Client: The target is the Toprim domain of recombination protein RecR from Helicobacter pylori.

Target sequence: SQLCMVLHPRDVFILEDLKDFLGRYYVLNSIEEVDFNALEKRLIEENIKEIIFAFPPTLANDSLMLYIEDKLQHFHLTFTKIAQGVP

Starting minibinder: MTVLDRALALMAEALDELADDGSEEDAPLVNMTLREDDGKGRPRYVTFNFWVSREGAEKMFARFDRAAARDPGLRPMVAAMRRQIEEKLAQ

Consultant: All structures and effects on binding discussed here are computed predictions, not measurements.

Client: Should Leu29Ala bind the target worse than the starting design?

Consultant: No, it should bind about the same, so the start remains the baseline. Leu29, on the binder's first strand, rests against target Glu33, Val34 and Asp35. Alanine keeps no steady contact, while binder Ala9 picks up target Phe13. The leucine's packing on this acidic stretch seems dispensable.

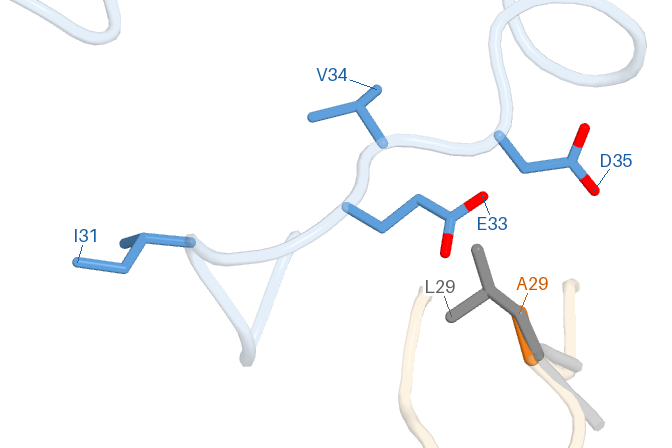
Leu29Ala, with the old side chain gray, the new one orange, and target Ile31, Glu33, Val34 and Asp35 blue. Here and below, any dashes link polar atoms that lie close in one sampled model; the description keeps to bonds found in a majority of the models.

Client: What does Leu8Ile do to binding?

Consultant: Predicted binding is greatly enhanced, and this becomes the baseline. In the binder's first helix, leucine touches target Val12 and Phe13, whereas isoleucine touches Pro9 and Phe13. Branching closer to the backbone may fit this hydrophobic patch better. Elsewhere, binder Asn49 gains a hydrogen bond to the backbone of target Val27, and binder Asn31 loses one to target Tyr26.

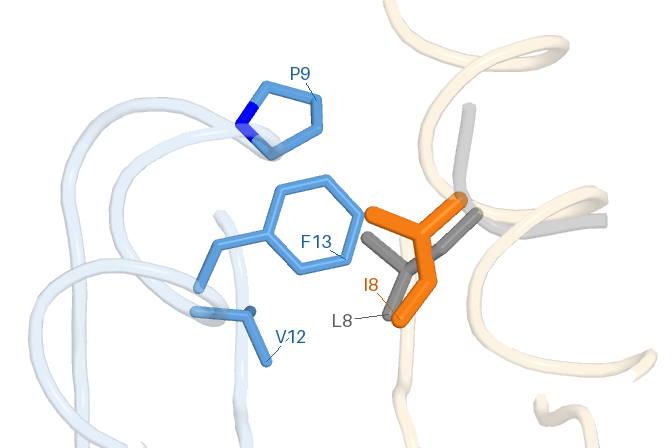
Leu8Ile beside target Pro9, Val12 and Phe13.

Client: Would Arg42His/Tyr45Trp/Trp51Arg make the binder better?

Consultant: Probably not; predicted binding looks unchanged, and the baseline stays. Histidine in the binder's loop keeps arginine's contact with target Phe21. On the second strand, Trp45 retains the backbone hydrogen bonds but trades target Arg24 for Arg42 and Glu46. Binder Arg51 replaces packing on target Glu32 and Glu33 with a salt bridge to Glu33. Together, these exchanges bring no evident gain.

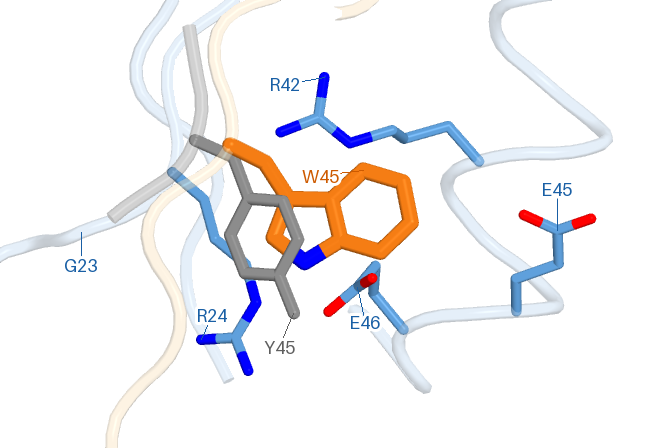
Tyr45Trp among target Gly23, Arg24, Arg42, Glu45 and Glu46.

Client: Would ordering Ile8Val/Leu29Arg/Phe50Tyr give me a better binder than I have now?

Consultant: No, the prediction is a far worse binder, so these edits are dropped. Val8 still touches target Pro9 and Phe13, with one carbon fewer. Arg29 adds contact with target Asp35 and a hydrogen bond to the Val34 backbone, while second-strand position 50 only grazes the target with either ring. Valine may underfill the hydrophobic patch, but this step cannot isolate the cause.

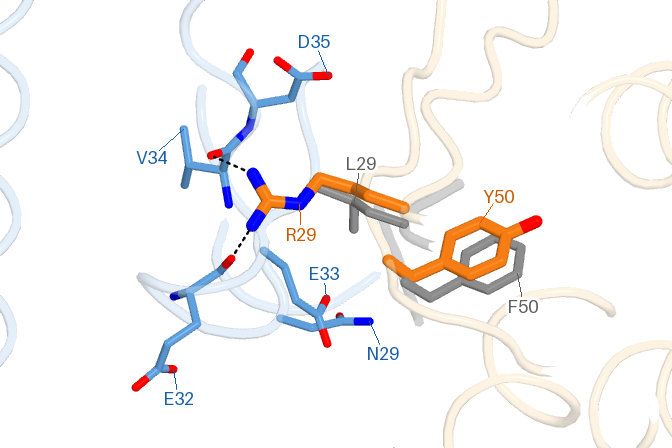
Leu29Arg/Phe50Tyr near target Asn29, Glu33, Val34 and Asp35.

Client: Before I put Asp38Ile/Thr47Leu/Phe48Ser on the order sheet, does it hurt binding?

Consultant: Yes, predicted binding suffers badly, and the baseline stands. There, binder loop residue Asp38 merely brushes target Phe21. On the second strand, Thr47 pairs with the backbone of target Tyr25 and Val27 and hydrogen-bonds to target Arg42, while Phe48 covers target Pro9 and Val27. The variant cannot be placed reliably, so its contacts are unknown. Losing the aromatic ring or threonine's hydroxyl could plausibly contribute.

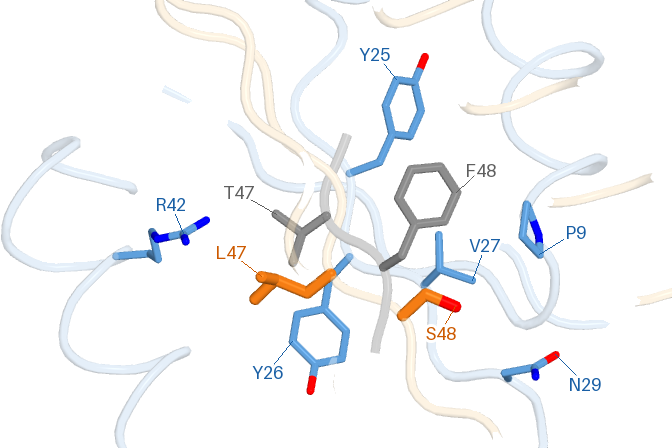
Thr47Leu/Phe48Ser with target Pro9, Tyr25, Tyr26, Val27 and Arg42.

Client: Does Asp5Asn/Glu13Thr/Arg44Asn sacrifice binding strength?

Consultant: Yes, predicted strength falls, so the edits are left behind. In the first helix, Asn5 keeps contact with target Phe13 and removes a negative charge near target Glu16, while Thr13 gives up a marginal contact with target Arg10. On the second strand, Asn44 makes a backbone hydrogen bond with target Gly23 but loses arginine's salt bridge to Glu16 and packing on Phe21. That loss is a likely cause, though it is not tested alone.

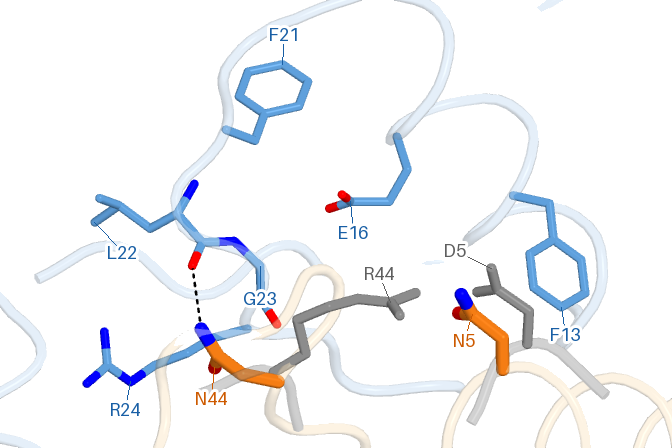
Asp5Asn/Arg44Asn with target Phe13, Glu16, Phe21 and Gly23.

Client: We are deciding what to keep, so should Asn49Gln bind worse than the baseline?

Consultant: No, it is expected to bind better, and it becomes the baseline. Both residues, on the second strand, pair with the backbone of target Val27 and lie against Tyr26. Glutamine gives up asparagine's additional bond to Val27 but hydrogen-bonds to target Tyr26 and the backbones of Leu28, Glu33 and Asp35. Its extra methylene apparently carries the amide far enough to engage that loop. Binder Asn31 also gains a hydrogen bond to target Asp35.

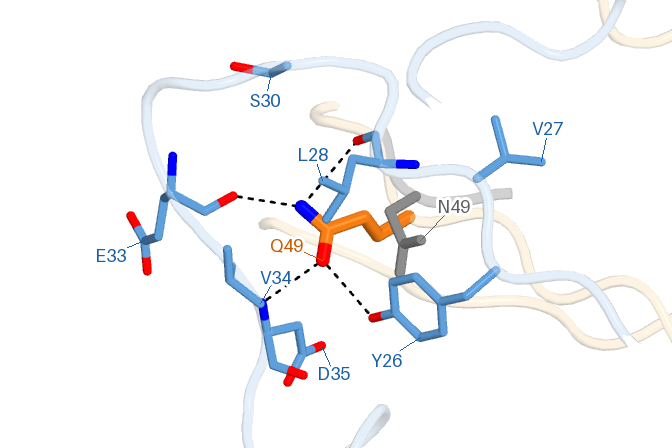
Asn49Gln among target Tyr26, Val27, Leu28, Glu33 and Asp35.

Client: Summarise the binding consequence of Thr33Phe/Thr47Asp/Trp51Pro.

Consultant: Modelled binding is unaltered, and so is the baseline. On the first strand, Phe33 leans on target Arg42, which threonine hardly reaches. Asp47 keeps the backbone pairing and turns a hydrogen bond with that arginine into a salt bridge. Pro51 loses tryptophan's contact with target Glu33. Gains and losses may cancel, or each may matter little.

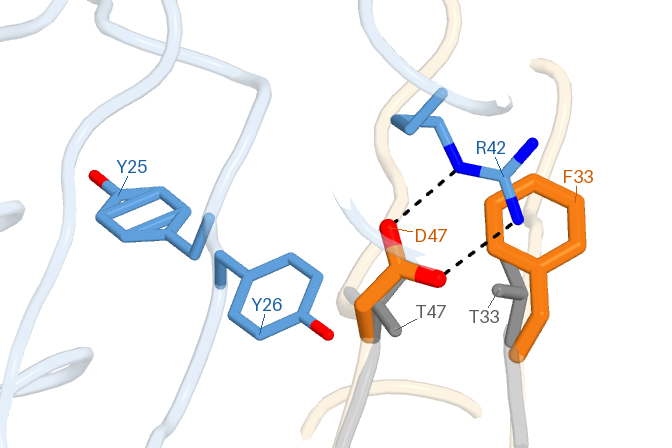
Thr33Phe/Thr47Asp beside target Tyr25, Tyr26 and Arg42.

Client: Would Gln49Trp improve the binder?

Consultant: Probably not; it looks far worse in the prediction, so Gln49 stays. Glutamine's amide both donates and accepts hydrogen bonds where it meets target Tyr26 and the neighbouring loop. Tryptophan's bulky ring cannot reproduce that pattern and probably does not fit. This remains an inference, because the variant has no dependable modelled placement.

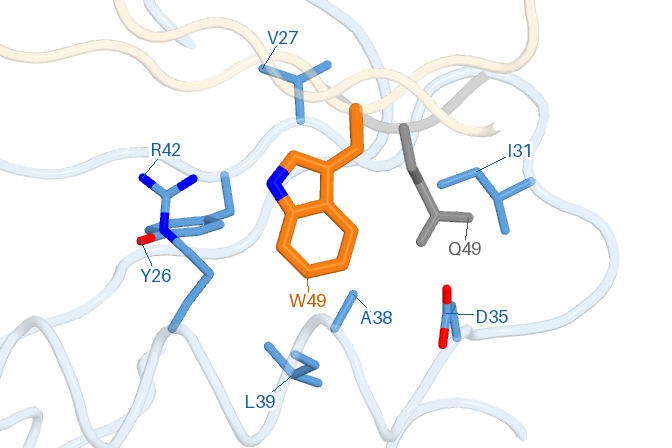
Gln49Trp with target Tyr26, Val27, Ile31, Asp35 and Ala38.

Client: Would ordering Gln49Val get me a better binder?

Consultant: No, a worse one is predicted, and the baseline holds. Valine pairs with the backbone of target Val27 and Asn29 and nestles against Tyr26, Leu28 and Ile31, but glutamine's side-chain hydrogen bonds are gone. Binder Asn31 also loses its bond to target Asp35. Hydrophobic contact seems an incomplete substitute for satisfying the loop's polar backbone.

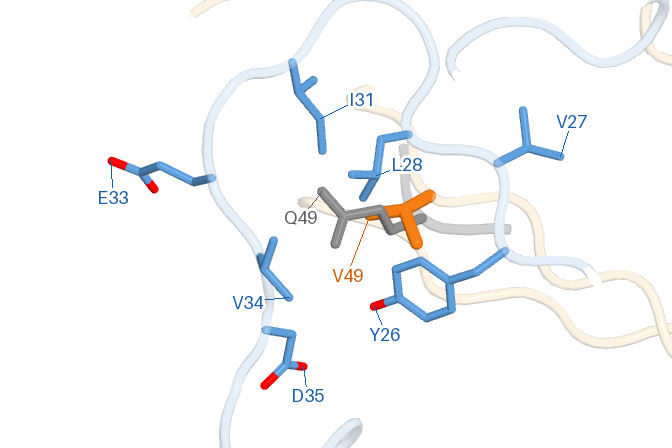
Gln49Val with target Tyr26, Val27, Leu28, Ile31 and Asp35.

Client: Before I order Pro43Ala, tell me: does it hurt binding?

Consultant: No, it is computed to be essentially neutral, and it is not carried forward. At the start of the binder's second strand, proline and alanine alike only skim target Phe21 and Gly23. There is little contact to lose, and proline's rigidity appears unnecessary.

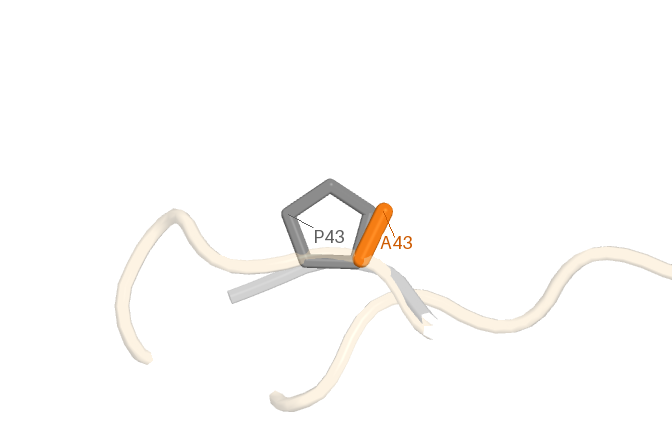
Pro43Ala, with no target residue close enough to be drawn.

Client: Does Ala12Ser cost binding strength?

Consultant: No, predicted strength is preserved, and the baseline keeps alanine. In the first helix, Ala12 sits against target Pro9 and Arg10, while serine retains only Pro9. Serine is nearly as small, which may be why its polar hydroxyl is tolerated.

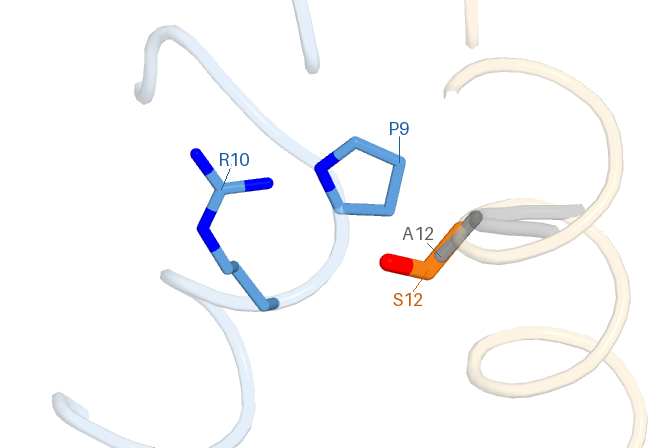
Ala12Ser beside target Pro9 and Arg10.

Client: Should Ala12Tyr/Tyr45Gln/Thr47Ile bind worse than the baseline?

Consultant: Yes, it is predicted to be far worse and is set aside. No trustworthy bound arrangement emerges, so only the old contacts offer clues. Tyr12 may crowd target Pro9 and Arg10, Gln45 removes a ring lying against target Arg24 and Glu46, and Ile47 lacks a hydroxyl for target Arg42. The blame cannot be assigned to one edit.

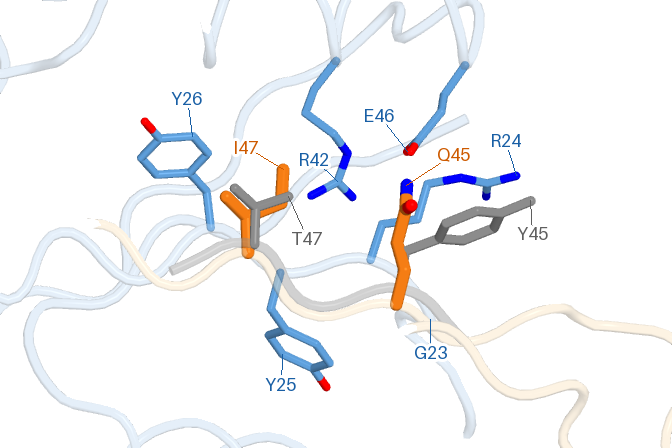
Tyr45Gln/Thr47Ile laid onto the earlier design's pose, with target Arg24, Tyr25, Tyr26, Arg42 and Glu46.

Client: Would Tyr45Arg make the binder better?

Consultant: Probably not; computed binding looks unchanged, so the baseline stays. Arginine keeps the backbone bonds to target Gly23 and Tyr25, loses contact with Arg24 and forms a salt bridge with Glu46. Charged groups give up favourable contact with water to pair, which may explain why the bridge earns nothing.

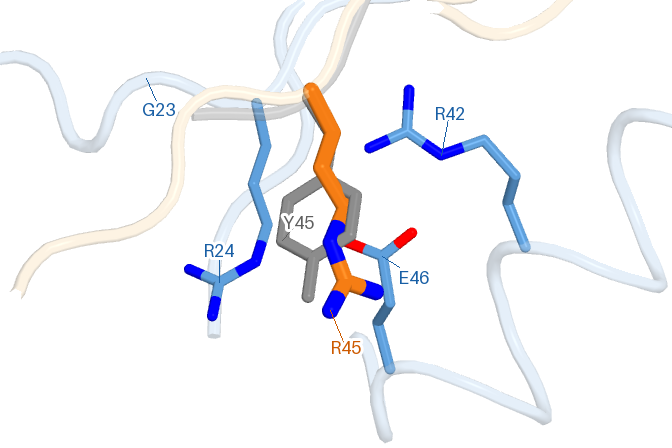
Tyr45Arg near target Gly23, Arg24, Arg42 and Glu46.

Client: Would ordering Asp20Ala/Pro43Val/Tyr45Thr give me a better binder?

Consultant: Yes, a better binder is predicted, and all three edits enter the baseline. Position 20, in the first helix, has no steady target contact before or after, and Val43, like proline, only brushes target Phe21 and Gly23. Thr45 keeps the backbone pairing and exchanges packing on target Arg24 and Glu46 for a hydrogen bond to target Arg42. That bond may help, as may the preference of valine and threonine for strands, but this step does not separate the edits.

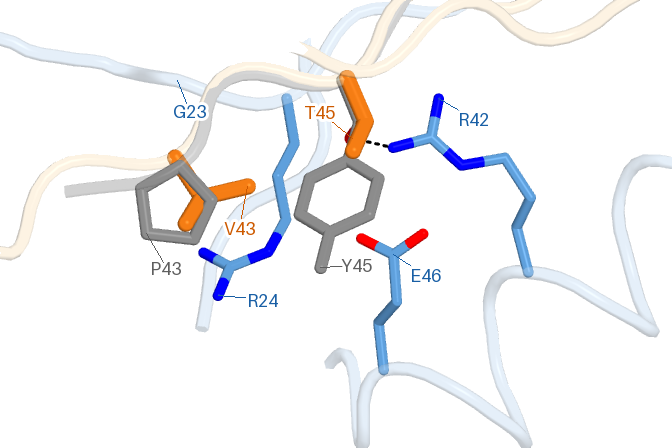
Pro43Val/Tyr45Thr with target Gly23, Arg24, Arg42 and Glu46.

Client: Before Leu15Arg goes on the order sheet, does it hurt binding?

Consultant: Yes, predicted binding suffers, so leucine stays. In the first helix, Leu15 rests on target Asn29. Arginine touches target Pro9 too, and hydrogen-bonds to Asn29 and the backbones of Leu7, Leu28 and Asn29, while binder Gln49 loses its bond to target Leu28. Partly burying a charge and disturbing Gln49 may cost more than the new bonds return.

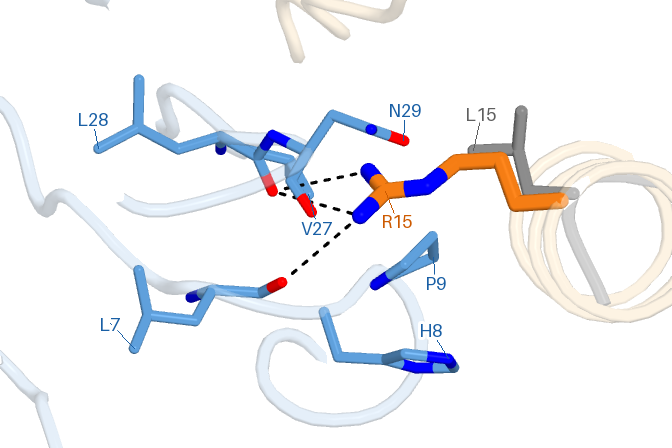
Leu15Arg among target Leu7, Pro9, Leu28 and Asn29.

Client: Which design is best overall?

Consultant: The one carrying Leu8Ile/Asp20Ala/Pro43Val/Tyr45Thr/Asn49Gln. It is predicted to bind far better than the start, with a confidently modelled interface.

Its sequence: MTVLDRAIALMAEALDELAADGSEEDAPLVNMTLREDDGKGRVRTVTFQFWVSREGAEKMFARFDRAAARDPGLRPMVAAMRRQIEEKLAQ

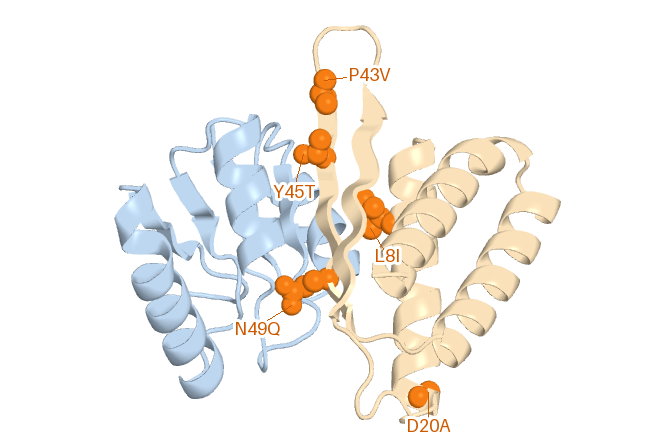
The whole final complex, with the target pale blue, the binder pale orange and side chains that differ from the start as orange spheres.

Client: What does this target want from a binder?

Consultant: The predictions favor a strand that pairs, through binder positions 45, 47 and 49, with the backbone of target Gly23, Tyr25 and Val27, alongside a helix covering target Pro9 and Phe13. The clearest preferences are isoleucine at binder position 8, for that hydrophobic patch, and glutamine at 49, whose amide reaches the target's loop backbone.

Combined edits suggest, less firmly, keeping binder Phe48 against target Pro9 and Val27, binder Arg44 opposite target Glu16, and threonine or aspartate at 47 to engage target Arg42. Binder position 45 accepts varied side chains, with threonine in the best design. Small residues suit position 12, while 29, 43 and 51 tolerate some change.

The predictions argue against tryptophan or valine at 49 and arginine at 15, and more tentatively against bulk at 12 or hydrophobic residues at 47. They also caution against counting on an added salt bridge or hydrogen bond, since several appear here without any gain in predicted binding.